Review of a minibinder against a Flammeovirga STAS/SEC14 domain-containing protein

Target sequence: MEYELVYQSEYITNFWNAPNKILRTIWTTPISMPEEVYRQEVLSHLDITQKYAPQGMLVDSKNAYYNVMPETQDWINQKFVGVVADIGLTKVAWIVSEDFFAQISFDQFIDDAKDQQALKIQYFTNNEEAIEWLLK

Starting binder, 65 residues: MKYRLEVENADGGKIRSITIEAENVEEKLKKVAKQYDLEYTIEDDTFHIYKDGRELYRILIELLK

This is the structural model for those sequences.
Amino acid sequence: MEYELVYQSEYITNFWNAPNKILRTIWTTPISMPEEVYRQEVLSHLDITQKYAPQGMLVDSKNAYYNVMPETQDWINQKFVGVVADIGLTKVAWIVSEDFFAQISFDQFIDDAKDQQALKIQYFTNNEEAIEWLLK
Amino acid sequence: MKYRLEVENADGGKIRSITIEAENVEEKLKKVAKQYDLEYTIEDDTFHIYKDGRELYRILIELLK
């Protein structure tokens, strides 16, 4: 898979694969960071997702340690639902965090997003398996 | 429903406090433990997490709502 770097901040990096229309996003967050900064990164991620309209997303949270509060998860879900419907996204491959407790907080969001029925979200521990699933 | 998870290591040292929302907190914790290939037991409001037969964490579950 060949990727173009299309956005980078301190906390997220977005790579685009145009041939397969896959957006790969790497989240690198510390355990402690300002909530307002986290929300801006989420908005940036959603803006890029809207712009590229991927057919599949690879969300890599391996080094994401920030614990997301339930209120923030609700807020993210409300925003994400709109984007998914608008671009017709059908698959998200999620690389699980190395931090068990951060993953618990992400899993709440993922469970809520699955309720949309049209979107398939699947967990992986490595990129190759995730990409293979996205290409099916 | 909202829950407070008070996390201790096996030595009783507190390492983390997190807030989550779930309809079934036990099932949520079981699901994530499976993702990490961890064993668990549940006694009262405490979720015990093991790796290779050794206890790593205890999670005290408190209902907030």

The site centred on a helical stretch of the target carrying the hydrophobic Phe100, Phe101 and Ile104, followed by the acidic Asp107 and Asp111. The binder's helix lay along it and reached target Tyr123, while its strands met both phenylalanines and extended to target Asn67 and Pro70. All structures and effects on binding here were computed, so they are plausible estimates and not measurements.

The first variant was Leu38Met + Ile59Val. Binder Leu38, in a loop, had rested on target Phe100, and Ile59, in the fifth strand, on target Phe101. This form was predicted to perform on a par with the starting design, which was retained. It could not be placed reliably on the target, leaving its contacts unknown.

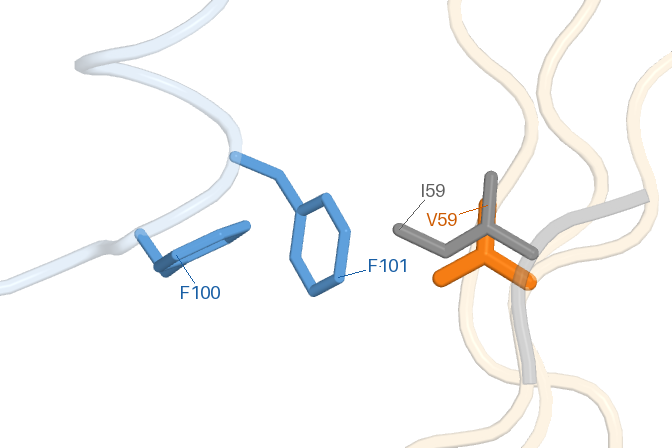
Ile59Val beside target Phe100 and Phe101, with the old side chain gray, the new one orange and target residues blue. These views use one predicted model apiece and draw its polar contacts as dashes; the text goes by what most predictions agree on, which may be fewer bonds.

Gln35Leu changed a binder helix residue that lay against target Tyr123. Engineered into the starting design, it greatly tightened predicted binding and was kept. Leucine met the same tyrosine, so the gain probably came from a nonpolar side chain suiting the aromatic ring better than an amide, which is costly to remove from water.

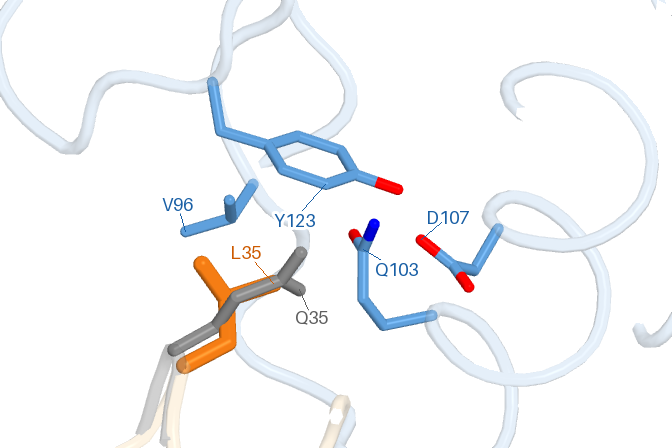
Gln35Leu with target Val96, Gln103, Asp107 and Tyr123.

Arg16Trp replaced a second-strand arginine that touched target Ile31 and Phe101, hydrogen-bonded to target Asn67 and the Tyr65 backbone, and formed a salt bridge with target Asp99. Binding was expected to fall sharply relative to the best design so far, and the mutation was dropped. No dependable binding geometry emerged, but tryptophan presumably could not replace arginine's charge and multiple hydrogen bonds.

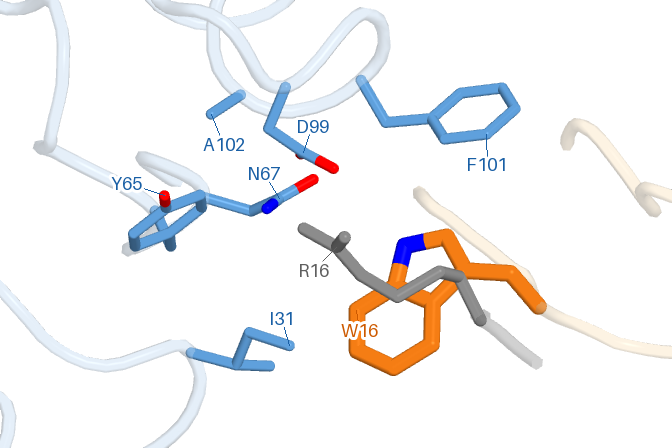
Arg16Trp with target Ile31, Tyr65, Asn67, Asp99 and Phe101.

Ile18Met + Ile49Val altered the binder's second strand, where Ile18 touched target Asn67, and its fourth, where Ile49 touched target Phe100. This form was predicted to outperform the best design so far, and both mutations were carried forward. Met18 kept target Asn67 and also reached Phe101 and Ile104, while Val49 only grazed target Phe100 and binder Thr19 lost target Met69. Methionine's longer reach was a plausible cause, though neither mutation was tried alone.

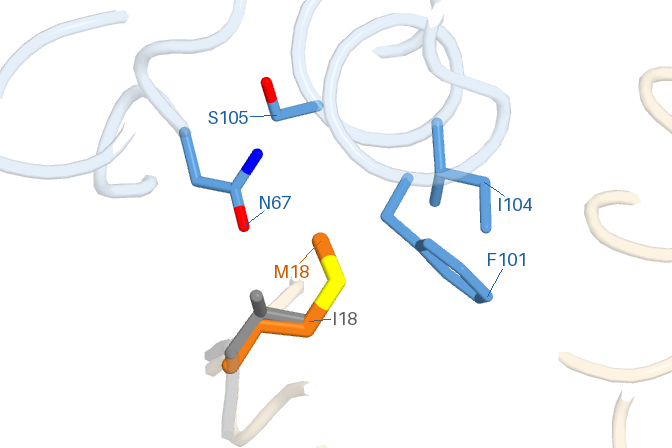
Ile18Met with target Asn67, Phe101, Ile104 and Ser105.

Lys28Phe + Leu35Phe put two rings on the binder's helix. Lys28 had formed salt bridges with target Asp107 and Asp111, and Leu35 had leaned on target Tyr123. Together the mutations greatly loosened modelled binding and were discarded. The binder's placement was uncertain; lost charge pairing, crowding by the rings or both could have been responsible.

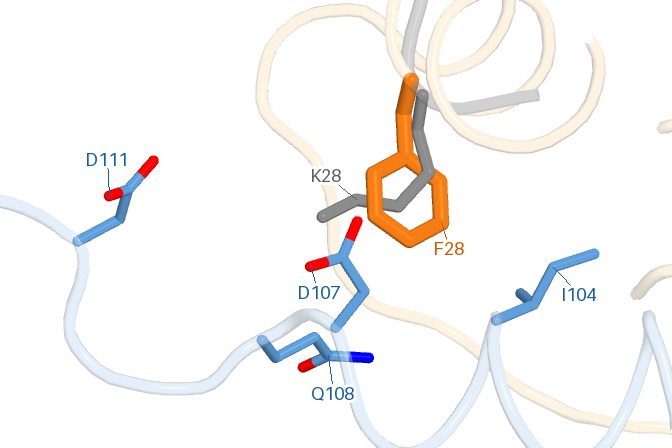
Lys28Phe with target Ile104, Asp107, Gln108 and Asp111.

Lys28Leu + Leu35Lys swapped the same two residues, the partners of the target's aspartates and its Tyr123. Binding was expected to decrease steeply, so the swap was not kept. Leu28 touched target Ile104 and Gln108, and Lys35 lay on target Tyr123 while pairing with Asp107. Binder Lys31 lost that aspartate, and binder Thr19 lost target Pro70. The relocated charge apparently could not stand in for the earlier arrangement.

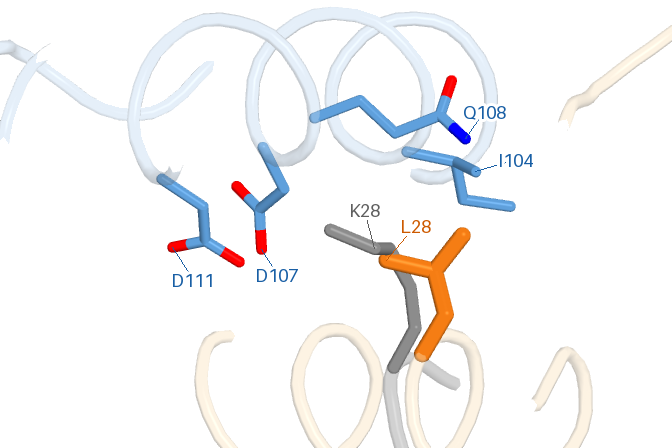
Lys28Leu with target Ile104, Asp107, Gln108 and Asp111.

Tyr36Leu replaced a binder helix residue that contacted target Ser97, Phe100 and Gln103 and hydrogen-bonded to the serine's backbone. The leucine form was computed to perform better than the best design so far and was adopted. It retained target Phe100 and Gln103, and binder Leu29 and Val49 now also settled against that phenylalanine. Closer packing around the ring may have outweighed losing the hydrogen bond and the contacts of binder Glu21 and Val32 with target Pro70 and Asp107, respectively.

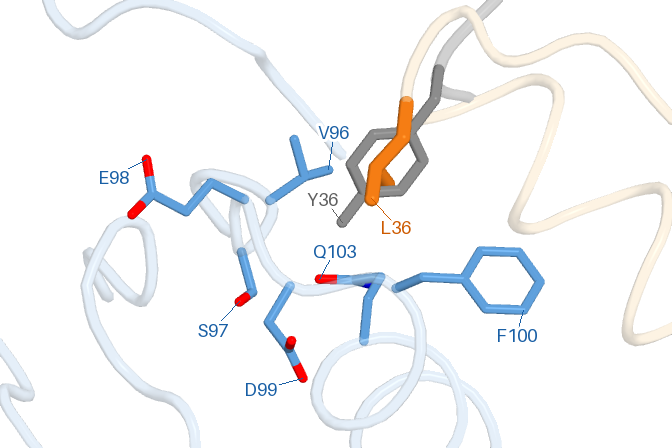
Tyr36Leu with target Ser97, Asp99, Phe100 and Gln103.

Tyr57Phe removed the hydroxyl from a fifth-strand binder residue resting on target Phe101. The mutation preserved predicted binding and was not taken up. Phe57 touched both target Phe100 and Phe101, while binder Lys2 lost its salt bridge to target Glu71. The hydroxyl seemed to matter little.

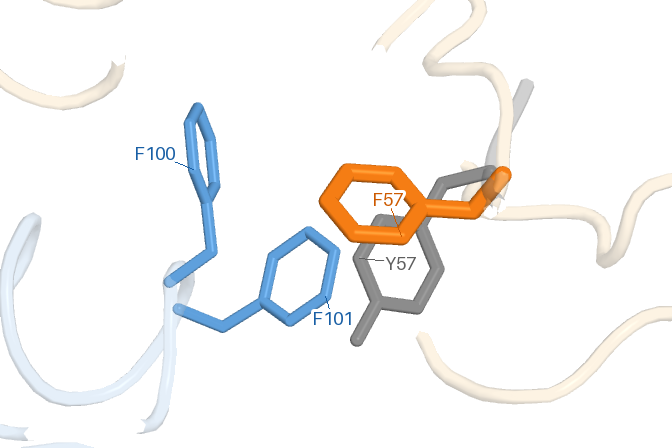
Tyr57Phe with target Phe100 and Phe101.

Leu35Ala shortened the binder helix side chain covering target Tyr123. Binding was expected to drop far below that of the best design so far, and leucine stayed. Alanine only brushed target Val96, Tyr123 and Thr125. Taken with the glutamine result, this suggested that the position needed both nonpolar character and enough length to reach the tyrosine.

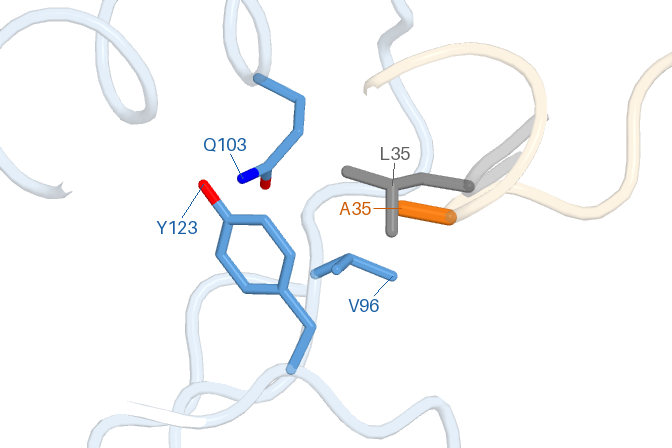
Leu35Ala with target Val96, Gln103 and Tyr123.

Asn9Tyr + Thr19Ile changed a binder loop residue with no lasting target contact and a second-strand residue touching target Pro70. This form was predicted to perform worse than the best design so far and was set aside. Tyr9 found no stable partner, and Ile19 hardly reached the proline. Binder Arg16 gained a hydrogen bond to the target Tyr65 backbone and binder Tyr57 gained target Phe100, so the contacts did not clearly explain the decline.

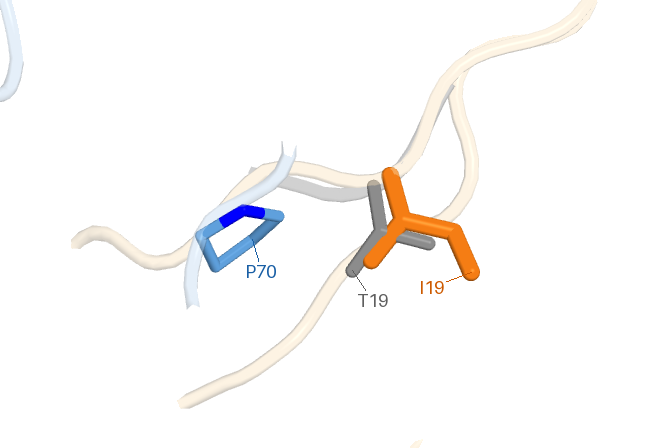
Thr19Ile, from the paired variant, with target Pro70.

Glu43Asp shortened a residue in the binder's third strand that had no regular partner on the target. It left modelled binding about the same and was not kept. Aspartate also stayed clear of the target, and although binder Glu21 regained target Pro70, the result fitted a conservative change outside the interface.

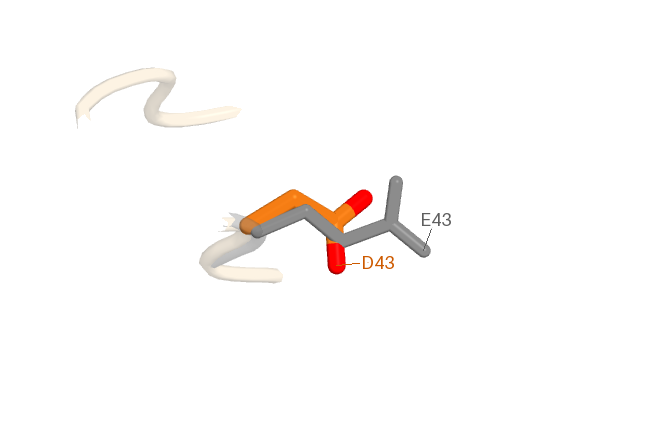
Glu43Asp, with no target residue near enough to be drawn.

Asn9Tyr was then made alone, at the loop position where asparagine had no steady contact. Binding was expected to decrease relative to the best design so far, and asparagine remained. Tyr9 skimmed target Asp99, while binder Tyr57 shifted from target Phe101 to Phe100, among other changes. The bulky ring may have disturbed nearby packing, and this mutation could have accounted for the earlier pair's decline.

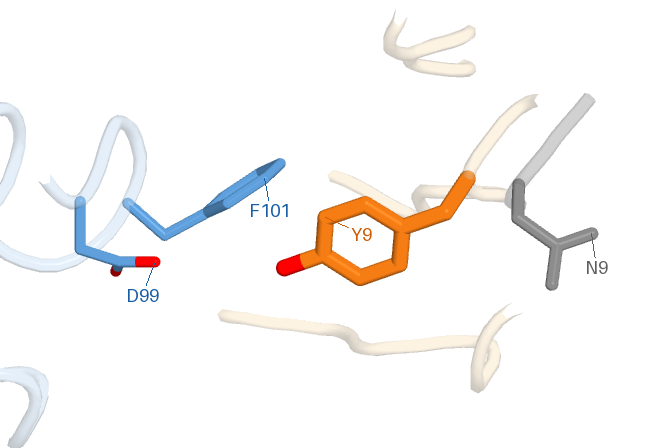
Asn9Tyr with target Asp99 and Phe101.

Met18Ala trimmed the second-strand binder residue spanning target Asn67, Phe101 and Ile104. The alanine form was predicted to fare worse and was rejected. It kept only a marginal contact with target Asn67, and binder Val49 came away from target Phe100. This supported the idea that methionine's reach into the hydrophobic patch was useful.

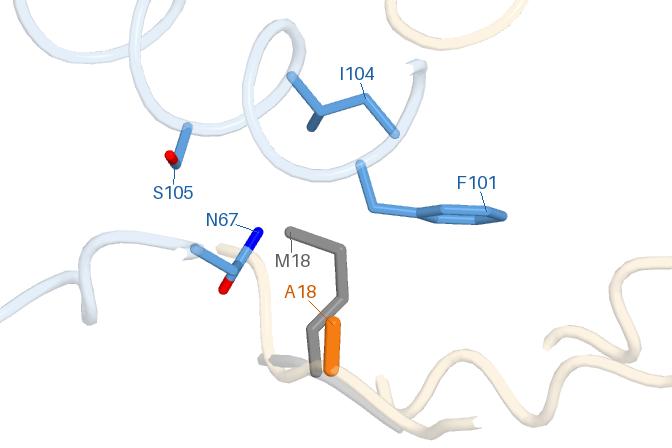
Met18Ala with target Asn67, Phe101, Ile104 and Ser105.

Glu21Arg + Leu36Tyr reversed a charge in the binder's second strand and restored the helix tyrosine. Glu21 had made a backbone hydrogen bond to target Gln108, and Leu36 had touched target Phe100 and Gln103. The pair preserved computed binding and was not adopted. Arg21 met target Pro70 and formed salt bridges with target Asp74 and Asp112. Tyr36 hydrogen-bonded to the target backbone at Ser97 and Asp99, while binder Leu29 and Val49 lost target Phe100. Since leucine had earlier been favored over tyrosine, arginine may have offset a cost, but it was never tested alone.

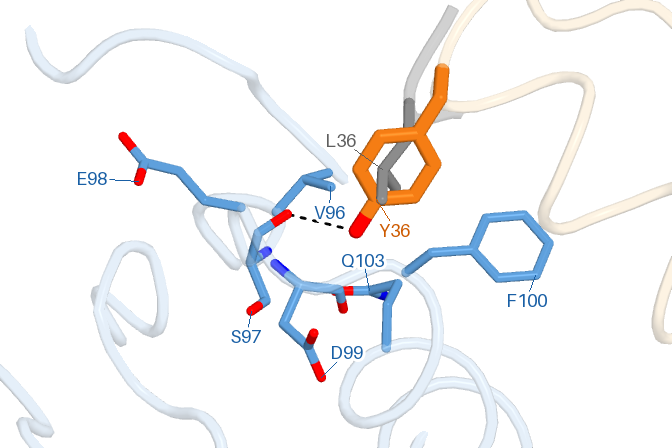
Leu36Tyr with target Val96, Ser97, Asp99, Phe100 and Gln103.

Thr19Ile, by itself, changed the binder strand residue lying on target Pro70. Binding was expected to stay level with the best design so far, so threonine was retained. Isoleucine touched the same proline, suggesting that either branched side chain served here.

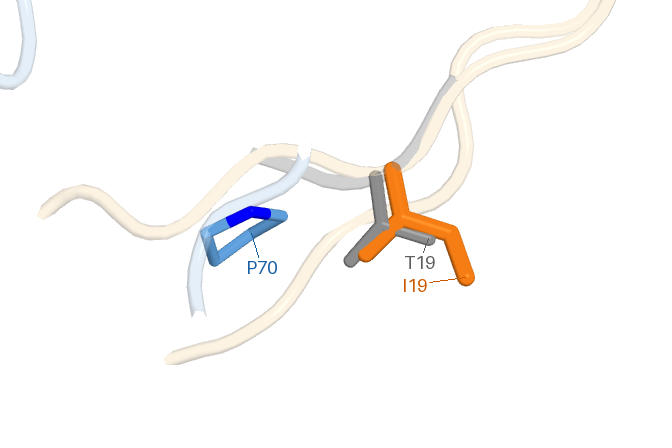
Thr19Ile, as a single mutation, with target Pro70.

Ile59Glu introduced a charge in the binder's fifth strand, where isoleucine now contacted both target Phe100 and Phe101. This form was predicted to perform far worse than the best design so far and was dropped. Glutamate touched only target Phe100. The likely penalty was a carboxylate confined among aromatic rings, together with the lost packing.

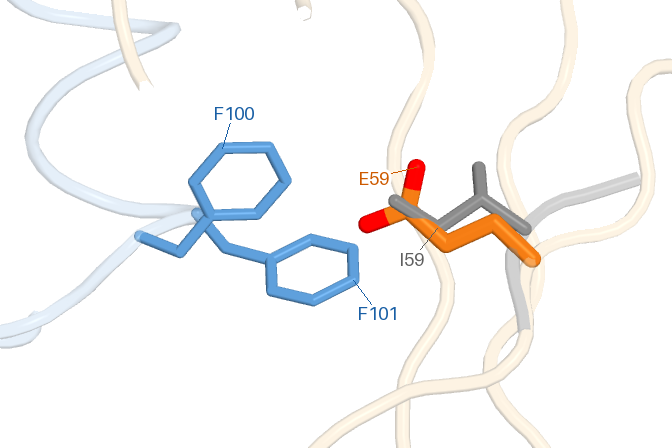
Ile59Glu with target Phe100 and Phe101.

Lys28Asp + Val32Leu changed the binder's helix, where Lys28 touched target Gln108 and paired with Asp107 and Asp111, and Val32 sat among target Phe100, Gln103 and Ile104. The mutations severely loosened predicted binding and were not kept. No trustworthy arrangement of the complex resulted. Repulsion from the target's aspartates was a plausible cause, but crowding by leucine could not be excluded.

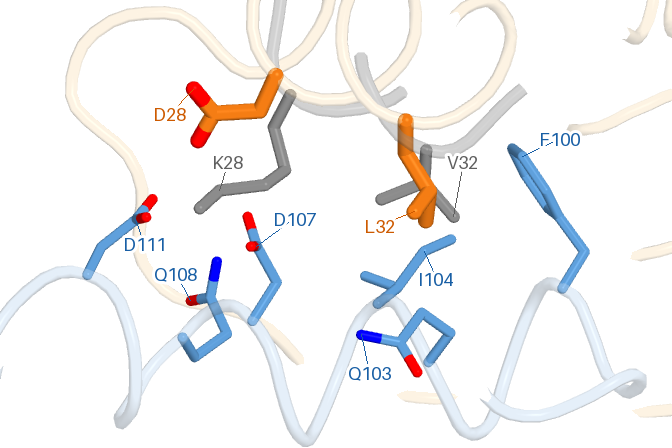
Lys28Asp + Val32Leu with target Phe100, Gln103, Ile104, Asp107, Gln108 and Asp111.

The best design overall was Ile18Met + Gln35Leu + Tyr36Leu + Ile49Val. It was predicted to bind far better than the start, with a confidently modelled interface.

Final binder: MKYRLEVENADGGKIRSMTIEAENVEEKLKKVAKLLDLEYTIEDDTFHVYKDGRELYRILIELLK

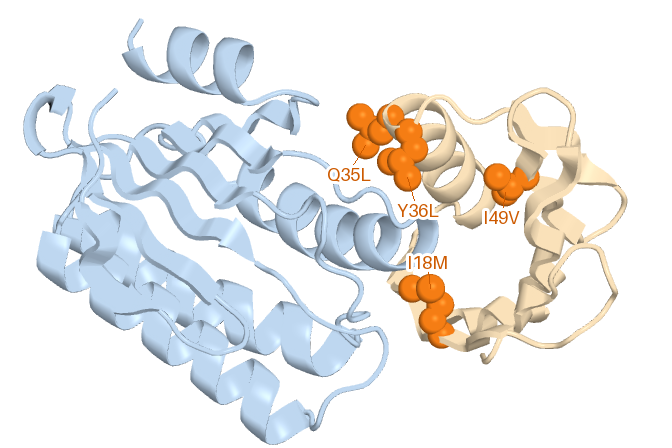
The final complex, with the target pale blue, the binder pale orange and side chains that differ from the start as orange spheres.

The predictions favored a nonpolar cover over target Phe100, Phe101 and Ile104, supplied by binder Val7, Met18, Leu29, Val32, Leu36, Leu38, Val49, Tyr57 and Ile59. They preferred a long side chain at binder position 18 and leucine at 36, and accepted tyrosine or phenylalanine at 57. The clearest single gain came from leucine at binder position 35, against target Tyr123. Around this core they favored positive charges, with binder Arg16 facing target Asp99 and binder Lys28 and Lys31 facing target Asp107 and Asp111, although Lys28 was only changed in pairs and Lys31 never. On the binder, they argued against glutamate at 59, alanine at 18 or 35, tryptophan at 16, tyrosine at 9, and every tested combination that removed Lys28.